# Mutating an antibody Fv against a colicin D domain

The starting design was an antibody Fv modelled against a colicin D domain-containing protein from Mycobacteriales, with its heavy chain supplying most of the interface. All structures were computer models, and every effect on binding was predicted from them rather than measured.

Target sequence: MIDEVPLQTDLRQIEEKYSQHAEDFGVTDPRGRAGFGNFDRALKQFVDDPATMHIQGTFRGQPAILNYNPDSGLCVIQKPDGTFISGWKLSPEQTHNVLTRGSL

Starting design: VH: QVQLVESGGGVVQPGRSLRLSCAASGFTSRNPLMHWVRQAPGKGLEWVALIIDERDLTYYADSVKGRFTISRDNSKNTVYLQVNTLRAEDTALYYCARLNPRLRNGVLNGLGYWGQGTLVTVSS VL: QSVLTQPPSVSAAPGQMVTISCSGSSSNIGRKGASWYQHLPGTAPKLLIYDNNKRPSGIPDRFSGSKSGTSVTLGITGLQTGDEADYYCGTGGSDIPAVVFGGGTKLTVL

Modelled complex:
């Protein structure tokens, strides 16, 4: 039984989140086509990592999947349909909220 | 093969201390969430403590707060439970347990991996 | 203490079926769902059911789970003498990411 929801990205959302968050995922390329591709791949590899938890929860009050990895403290957020929303390294307070009530 | 092995239990007098160890092997994650769960003789399972490795986030049951300390040594893939000021009611088989992150939606409360337990007996 | 309520014992004959209930609240089972564990004395507890009704790999389909509101139920069909064990439900803690266990149910196979 497979209950993974593939991360679906589009270029506009990748571009929008790149400057703010790509470095959290190890992507330090200059802003541009190569950097956006590397960020997209890093996000998908992150969600597929065996250590990443896939938490059914909410983001800003809306249903979401919170893909949290305790090794890195990183989280990638997607809609229930898989659509990439954002991702970053969680604060201790955000980590607490994710692990107790499944919310960001 | 994934394995958790507890050690460090023993027979001790009230007020004394022990350090319990949970050695992990075969996991792909270096810094897993690790729980301690105990079972006193004739009783049910009782959650005791949790460590979330990356940031030293720790949580304790009220019954052990201030007396027990969970910690880790990443170089040994080992989580510790320092059990201080032991009381008769702390007599129990102590398990370490871990979530399986690939089990969707149950990951917050689905403890998929358990060790064999280490026995702590507190008696005078 | 036991914020999750289970019957202390249940029994049935080999080949029959049994259910074990676990009642919680909106803040635990209602929001977070539940898991079930089989515990044979002298062994480690074993996860049978997670996320109310899902089986980990290696758990036979004669073990099933369901949720109704703030309660969950473990079903065991085709009972075998090896199923004689203690069974615990578990859920997430309200204020901390603990696992909160029910008091346990002893299953006797007669």
């Amino acid at each position: 039984m497979i209950d993974e929801v593939p991360l679906q990205t589009d270029l506009r959302q990748i571009e929008e989140k790149y400057s703010q968050h790509a470095e959290d995922f190890g992507v330090t390329d200059p802003r541009g086509r190569a950097g956006f591709g590397n960020f997209d791949r890093a996000l998908k590899q992150f969600v597929d990592d065996p250590a990443t938890m896939h938490i059914q929860g909410t983001f800003r009050g809306q249903p979401a999947i919170l893909n949290y990895n305790p090794d890195s403290g990183l989280c990638v957020i997607q809609k229930p349909d898989g659509t990439f929303i954002s991702g970053w390294k969680l604060s201790p307070e955000q980590t607490h909220n994710v692990l107790t009530r499944g919310s960001l | 093969q994934v394995q958790l092995v507890e050690s460090g239990g023993g027979v001790v007098q009230p007020g004394r201390s022990l350090r319990l160890s949970c050695a992990a092997s075969g996991f792909t994650s270096r810094n897993p969430l690790m729980h301690w769960v105990r079972q006193a003789p004739g009783k049910g399972l009782e959650w005791v403590a949790l460590i979330i490795d990356e940031r030293d986030l720790t949580y304790y049951a009220d019954s052990v707060k201030g007396r027990f300390t969970i910690s880790r040594d990443n170089s040994k893939n080992t989580v510790y439970l320092q059990v201080n000021t032991l009381r008769a009611e702390d007599t129990a088989l102590y398990y370490c347990a871990r979530l399986n992150p690939r089990l969707r939606n149950g990951v917050l409360n689905g403890l998929g991996y358990w060790g064999q337990g280490t026995l702590v007996t507190v008696s005078s | 203490q036991s914020v999750l309520t289970q019957p202390p014992s249940v029994s049935a004959a080999p080949g029959q079926m049994v259910t074990i209930s676990c009642s919680g609240s909106s803040s635990n089972i209602g929001r977070k769902g539940a898991s079930w564990y089989q515990h044979l004395p002298g062994t480690a507890p074993k996860l049978l059911i997670y996320d109310n009704n899902k089986r980990p790999s290696g758990i036979p389909d004669r073990f099933s789970g369901s949720k109704s509101g703030t309660s969950v139920t473990l079903g065991i069909t085709g009972l075998q003498t090896g199923d004689e064990a203690d069974y615990y439900c578990g859920t997430g803690g309200s204020d901390i990411p603990a696992v909160v266990f029910g008091g346990g149910t002893k299953l006797t196979v007669l």

Residues are numbered sequentially along each chain, not by an antibody scheme, and those of the binder are labelled heavy or light.

CDR-H1 lay against target Pro70 and Asp71. CDR-H2 and CDR-L3 met the target helix running from Pro92 to Arg101, where heavy Tyr59 hydrogen-bonded to His96 and several nonpolar side chains gathered around Leu99. CDR-H3 reached the target's N-terminus and the strand from Met53 to Gln56. Each round was compared with the baseline, the best design up to that point.

## Round 1: heavy 54

Mutating heavy glutamate 54 to alanine tightened the binder's predicted hold on the target. The glutamate in CDR-H2 had rested against target Ser72, whereas alanine only grazed Pro70 and Asp71. Removing a negative charge near the acidic Asp71 may have been worth more than the lost packing. This variant became the baseline.

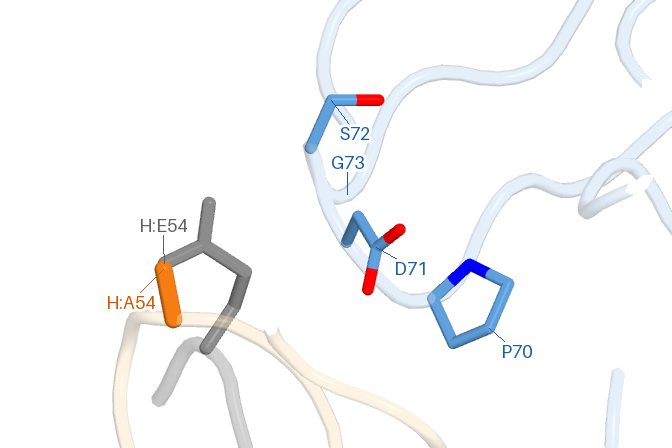
Heavy glutamate 54 to alanine beside target Pro70, Asp71 and Ser72, with the old side chain gray, the new one orange and the target blue. Each close-up shows one of several predicted models, with close polar atoms joined by dashes; the text counts only contacts that most of the models share.

## Round 2: heavy 59

According to the model, mutating heavy tyrosine 59 to arginine greatly weakened the interface. The tyrosine in CDR-H2 had hydrogen-bonded to target His96, and the variant could not be placed reliably. Arginine can also donate hydrogen bonds, but its flexible, charged side chain was presumably a poor substitute for a rigid phenol. The baseline stood.

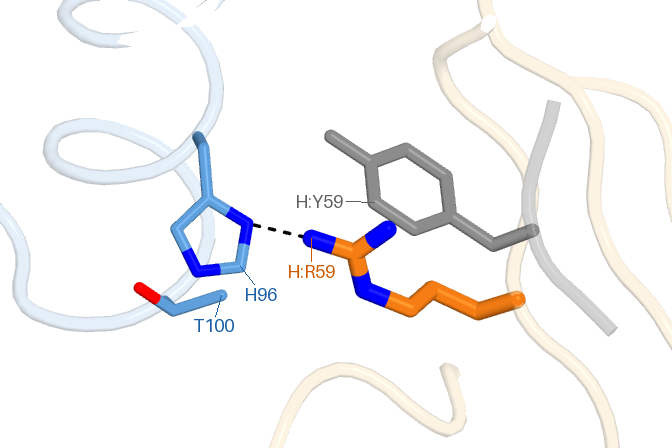
Heavy tyrosine 59 to arginine, with target His96 and Thr100.

## Round 3: heavy 105 and 108

Mutating heavy asparagine 105 to glycine and heavy leucine 108 to isoleucine seemed to leave predicted affinity about where it was. In the baseline, heavy Asn105 had formed a main-chain hydrogen bond with target His54, and glycine merely brushed that strand. Isoleucine preserved the leucine's packing on target Leu99 but not on Ile55. A new hydrogen bond from heavy Arg104 to target His54 may have offset these losses in CDR-H3. Neither mutation was retained from this round.

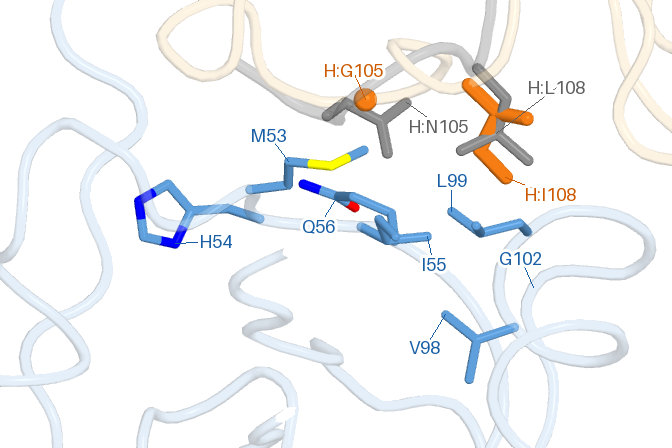
Heavy leucine 108 to isoleucine and asparagine 105 to glycine, with target His54, Ile55, Gln56 and Leu99.

## Round 4: heavy 28 and 59

The computed outcome of mutating heavy threonine 28 to serine and heavy tyrosine 59 to arginine was strongly negative for binding. The threonine in CDR-H1 had only skimmed target Pro50, while the tyrosine had bonded to His96. No dependable pose emerged. Because the arginine alone had done similar damage, little could be learned about the serine, and the pair was discarded.

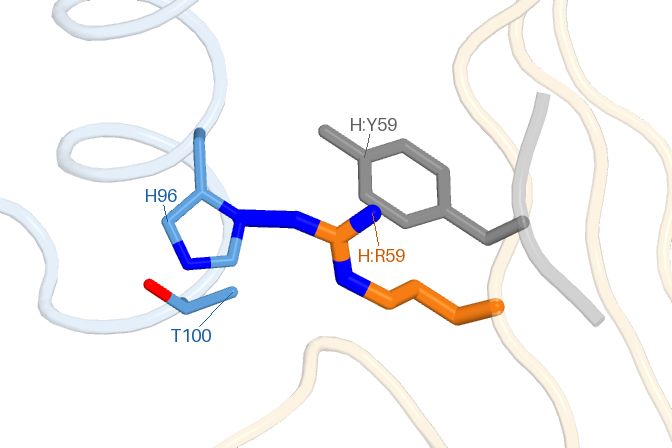
Heavy tyrosine 59 to arginine near target His96 and Thr100.

## Round 5: heavy 106 and light 31

After mutation of heavy glycine 106 to isoleucine and light arginine 31 to glutamine, the binder showed a predicted loss in affinity. The glycine's main-chain hydrogen bond with target His54 disappeared, as did the packing of heavy Leu33 on Pro70. Glutamine removed a positive charge close to target Arg101, but also gave up the packing there. A branched side chain may have distorted CDR-H3, although the two effects could not be separated. Both mutations were dropped.

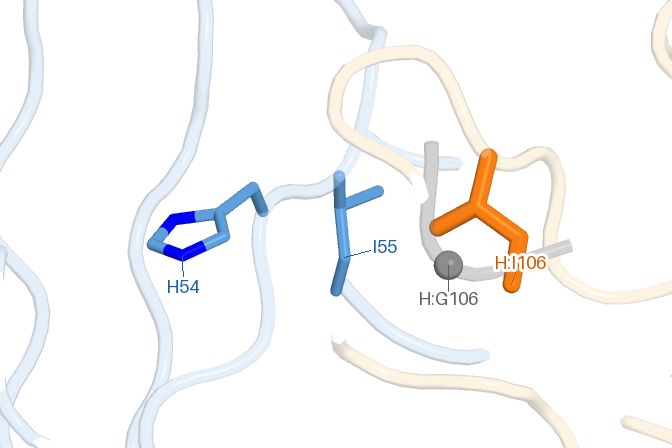
Heavy glycine 106 to isoleucine, with target His54 and Ile55.

## Round 6: heavy 108

Mutating heavy leucine 108 to glutamate in the baseline shifted predicted binding unfavorably. Leucine had packed on target Ile55 and Leu99, whereas glutamate found no lasting partner. This nonpolar patch probably offered nothing to repay the cost of stripping water from a carboxylate. Heavy Tyr59 and Val107 gained packing on target His96 and Leu99 respectively, but the leucine was kept.

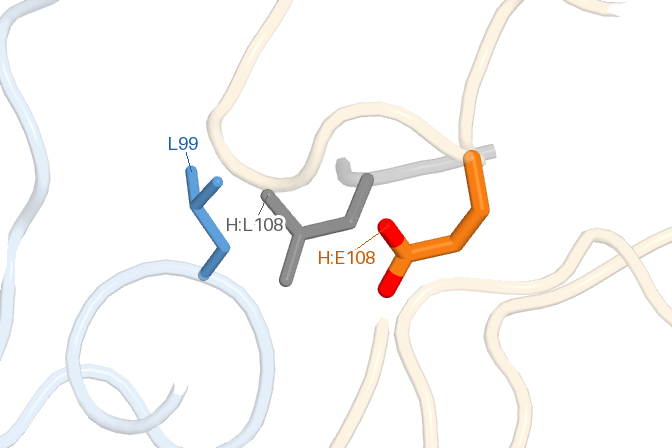
Heavy leucine 108 to glutamate near target Leu99, with the old binder superimposed on the new pose.

## Round 7: heavy 106 and light 96

Mutating heavy glycine 106 to arginine and light isoleucine 96 to valine loosened the modelled hold on the target. The main-chain bond to target His54 was again lost, and arginine made only glancing contact with Gln56. Valine in CDR-L3, like isoleucine, scarcely reached target His96 and Thr100. Heavy Arg30 gained a backbone bond to target Asp71, but the variant was set aside. Together with round 5, this suggested that heavy 106 had little tolerance for bulk, though neither round isolated it.

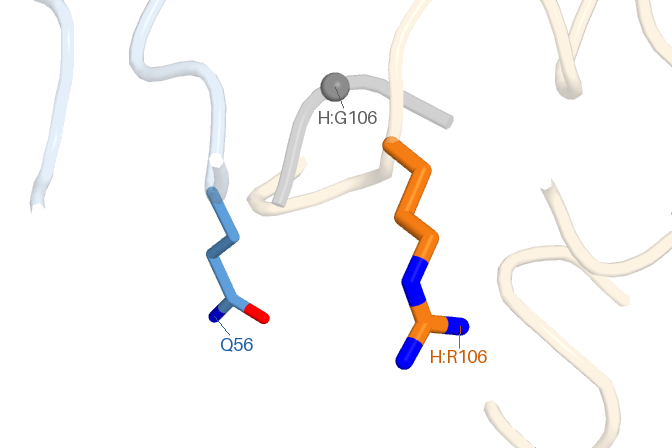
Heavy glycine 106 to arginine near target Gln56, with the old binder superimposed on the new pose.

## Round 8: heavy 29

The model indicated that mutating heavy serine 29 to valine weakened the interface. The serine in CDR-H1 had hydrogen-bonded to target Asp71, whereas valine, lacking a hydroxyl, made no persistent contact. A small donor apparently suited the carboxylate better, even though heavy Arg30 gained a salt bridge to it and heavy Arg55 gained packing on target Pro92. The serine remained.

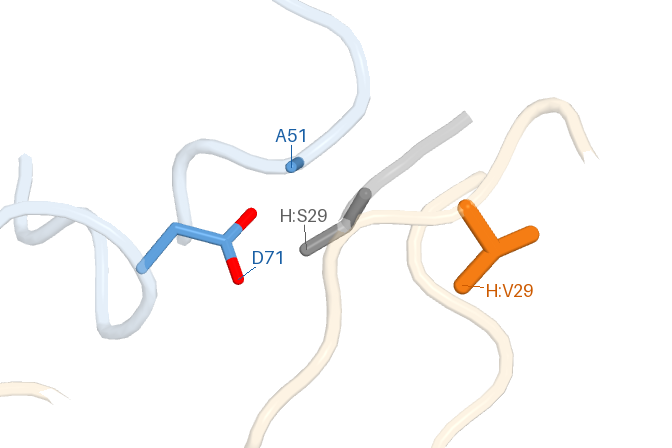
Heavy serine 29 to valine, with target Ala51 and Asp71.

## Round 9: heavy 59 and 101

Mutating heavy tyrosine 59 to histidine and heavy proline 101 to lysine appeared to leave predicted affinity much lower. The tyrosine had bonded to target His96, the proline in CDR-H3 had packed on Ala51 and Met53, and the variant had no trustworthy pose. Histidine might have been too short, or lysine too polar and flexible for the proline's site. Neither was carried forward.

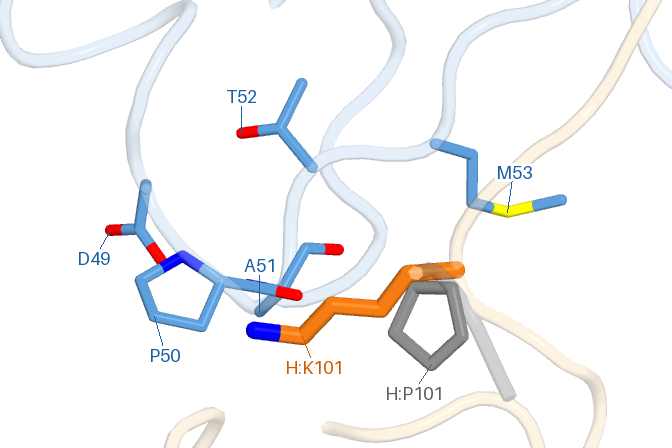
Heavy proline 101 to lysine near target Pro50, Ala51 and Met53, with the variant superimposed on the earlier pose.

## Round 10: heavy 52 and light 32

Mutating heavy isoleucine 52 to leucine and light lysine 32 to histidine gave a negative computed result for binding. Isoleucine in CDR-H2 had packed on target Leu99, which leucine only grazed. In CDR-L1, histidine leaned on target Thr100 without the lysine's hydrogen bond to its backbone. Either the altered branching or the missing bond could have been responsible. The baseline was unchanged.

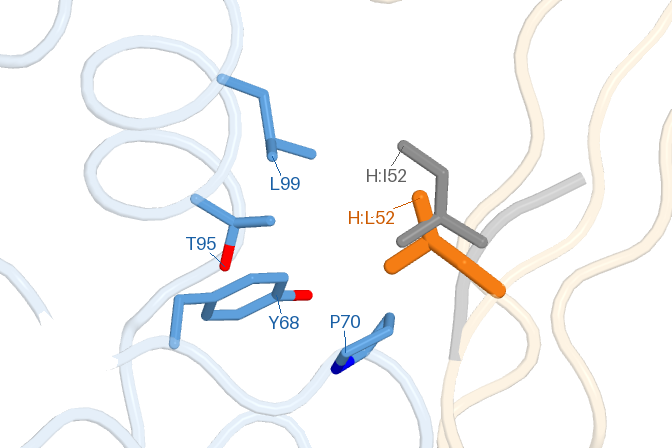
Heavy isoleucine 52 to leucine, with target Tyr68, Pro70, Thr95 and Leu99.

## Round 11: heavy 52 and light 94

With heavy isoleucine 52 mutated to tryptophan and light serine 94 to histidine, the binder showed a large loss in expected affinity. The isoleucine had sat against target Leu99, while the serine in CDR-L3 had hardly met Thr100. The variant's placement was uncertain. Crowding by the large indole was a plausible cause, although the histidine could not be excluded, and both were discarded.

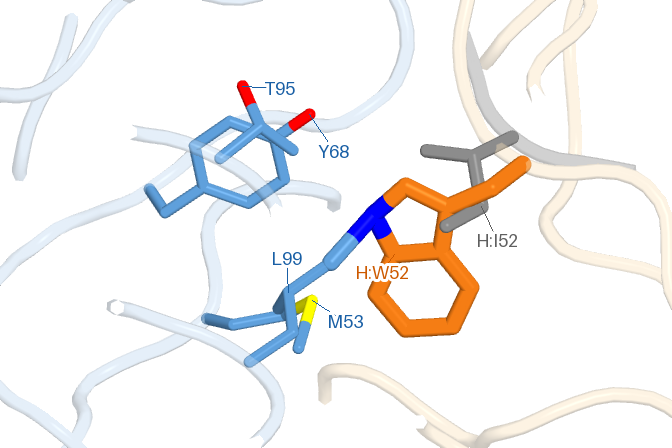
Heavy isoleucine 52 to tryptophan, with target Met53, Tyr68, Thr95 and Leu99.

## Round 12: heavy 105 and light 95

Placed in the baseline, the mutations of heavy asparagine 105 to serine and light aspartate 95 to asparagine moved predicted binding unfavorably. Serine lost the main-chain bond to target His54, while light Asn95 kept the aspartate's backbone bond to His96. Glycine at heavy 105 had lost the same bond in round 3 without a net penalty, so the contacts did not fully explain this result. Neither mutation was kept.

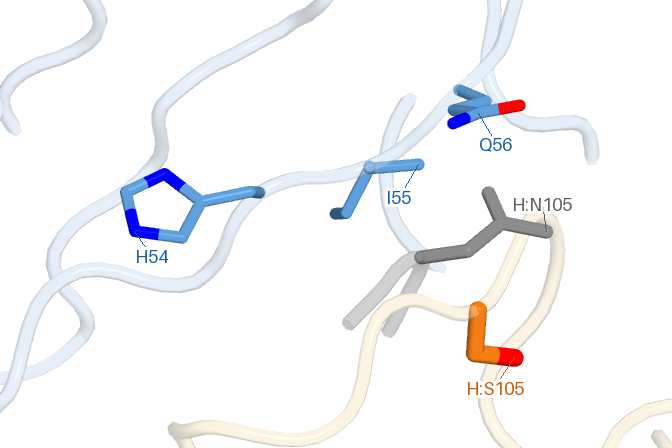
Heavy asparagine 105 to serine, with target His54, Ile55 and Gln56.

## Round 13: heavy 59 and light 31

Mutating heavy tyrosine 59 to glutamine and light arginine 31 to lysine left the predicted hold far looser. The tyrosine had bonded to target His96 and the arginine had packed on Arg101, but the variant yielded no credible pose and was dropped. Although the lysine may have contributed, every variant lacking heavy Tyr59 had fared this way, suggesting that polarity alone could not replace the phenol's shape and reach.

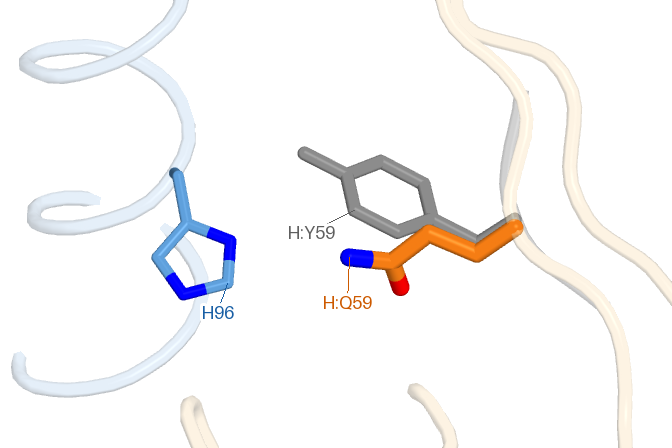
Heavy tyrosine 59 to glutamine near target His96, with the variant superimposed on the earlier pose.

## Round 14: heavy 101 and light 95

In the model, mutating heavy proline 101 to tryptophan and light aspartate 95 to threonine weakened the interface. Tryptophan still packed on target Met53 but exchanged Ala51 for Pro70, and threonine retained the backbone bond to His96. The contacts gave no clear explanation. Proline's rigidity or the aspartate's charge may have mattered, and both residues stayed.

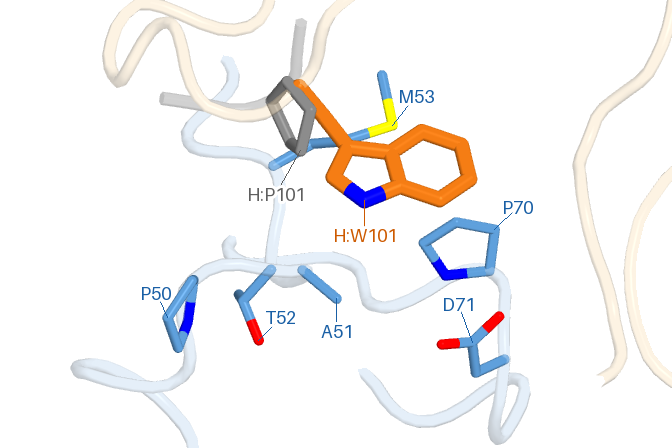
Heavy proline 101 to tryptophan, with target Ala51, Met53 and Pro70.

## Round 15: heavy 33 and light 54

Mutating heavy leucine 33 to valine and light lysine 54 to arginine seemed to lower predicted affinity. Leucine in CDR-H1 had packed on target Pro70, which the shorter valine apparently could not reach. In CDR-L2, arginine packed on target Met1, whereas lysine had brushed Asp3, and heavy Arg30 gained a backbone bond to Asp71. The lost packing was the likelier cause, and the pair was not adopted.

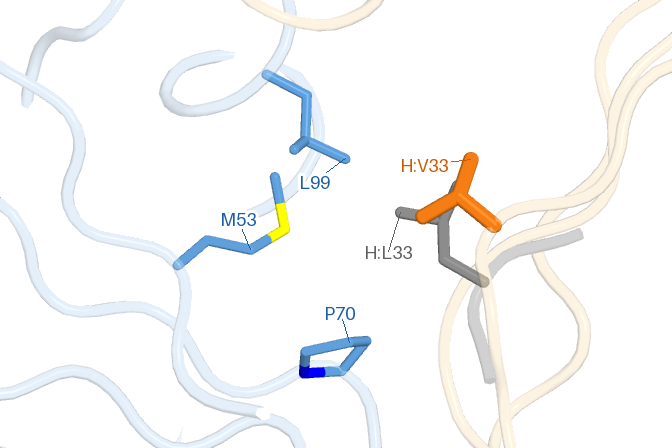
Heavy leucine 33 to valine, with target Met53, Pro70 and Leu99.

## Round 16: heavy 55 and 105

The computed effect of mutating heavy arginine 55 to aspartate and heavy asparagine 105 to glycine was positive for binding. Arginine in CDR-H2 had hydrogen-bonded to target Thr95 and the Leu90 backbone. Aspartate instead formed a salt bridge with Lys89 and packed on Pro92, while glycine moved the main-chain bond at heavy 105 from target His54 to Gln56.

Heavy Arg30 also gained a salt bridge to target Asp71, although heavy Asp53 now lay near that like charge. An acid plausibly suited the neighborhood of target Lys89, but neither mutation was tested alone. Both entered the baseline.

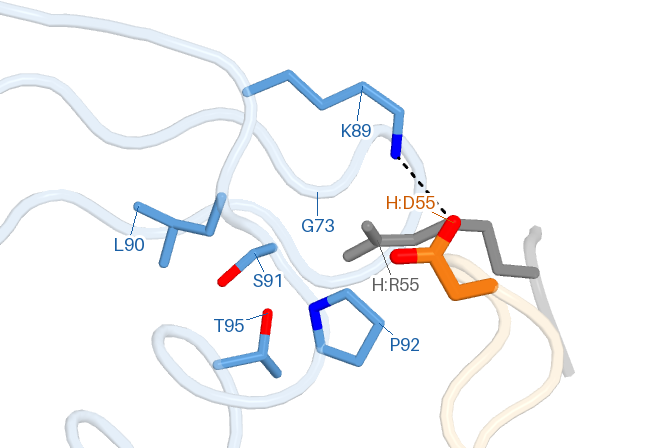
Heavy arginine 55 to aspartate, with target Lys89, Leu90, Pro92 and Thr95.

## Round 17: heavy 52 and 99

After mutation of heavy isoleucine 52 to valine and heavy leucine 99 to valine, the binder showed a predicted gain in affinity. Heavy Val52 kept the packing on target Leu99 but released Pro70. In CDR-H3, heavy Val99 packed on target Met53, which the leucine had only skimmed.

Heavy Asp55 traded its salt bridge for a hydrogen bond to target Thr95, and heavy Leu108 lost its packing on target Leu99. The smaller side chains may have let the surfaces settle together, though their contributions were not separated. Both were carried forward.

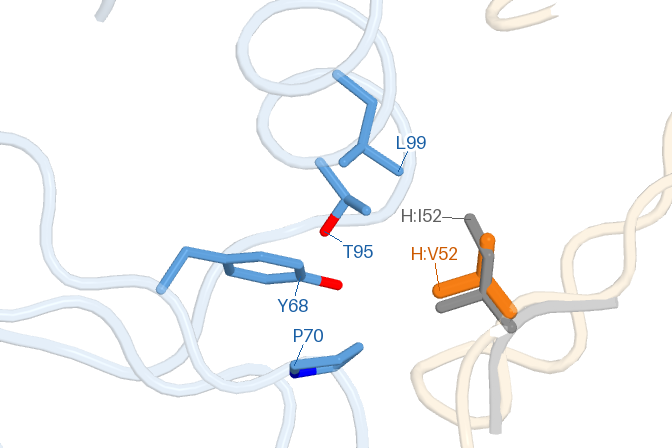
Heavy isoleucine 52 to valine, with target Tyr68, Pro70, Thr95 and Leu99.

## The final design and the target's preferences

The variant from round 17 was the best overall, with a confidently modelled interface and far better predicted binding than the start. It carried heavy Val52, Ala54, Asp55, Val99 and Gly105, and an unchanged light chain.

Final design: VH: QVQLVESGGGVVQPGRSLRLSCAASGFTSRNPLMHWVRQAPGKGLEWVALIVDADDLTYYADSVKGRFTISRDNSKNTVYLQVNTLRAEDTALYYCARVNPRLRGGVLNGLGYWGQGTLVTVSS VL: QSVLTQPPSVSAAPGQMVTISCSGSSSNIGRKGASWYQHLPGTAPKLLIYDNNKRPSGIPDRFSGSKSGTSVTLGITGLQTGDEADYYCGTGGSDIPAVVFGGGTKLTVL

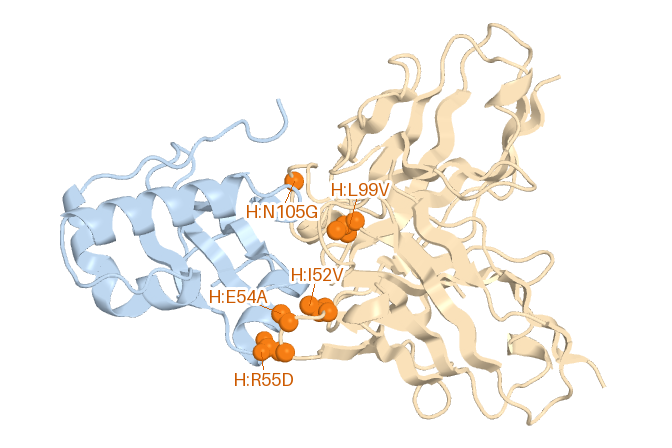
The final complex, with the target pale blue, the binder pale orange and the side chains that differ from the start as orange spheres.

Along the target helix, the predictions most clearly favored tyrosine at heavy 59, facing His96. They also favored compact nonpolar residues around target Leu99, supplied by heavy Val52, heavy Val107 and light Pro97. Light Lys32 and Asp95 added hydrogen bonds, and heavy Asp55 met target Pro92 and Thr95, its salt bridge to Lys89 apparently dispensable.

Around target Pro70 and Asp71, the favored arrangement was leucine at heavy 33, alanine at heavy 54, and serine and arginine at heavy 29 and 30, although the serine's bond was absent from the final model. Along the target strand, heavy Val99 and Pro101 covered Met53, and glycines at heavy 105 and 106 seemed to suit a close main-chain approach.

The predictions disfavored replacing heavy Tyr59, placing an acid at heavy 54 or 108, and putting valine at heavy 29. Less certainly, since these mutations came in pairs, they disfavored shortening heavy Leu33 and adding bulk at heavy 52, 101 or 106.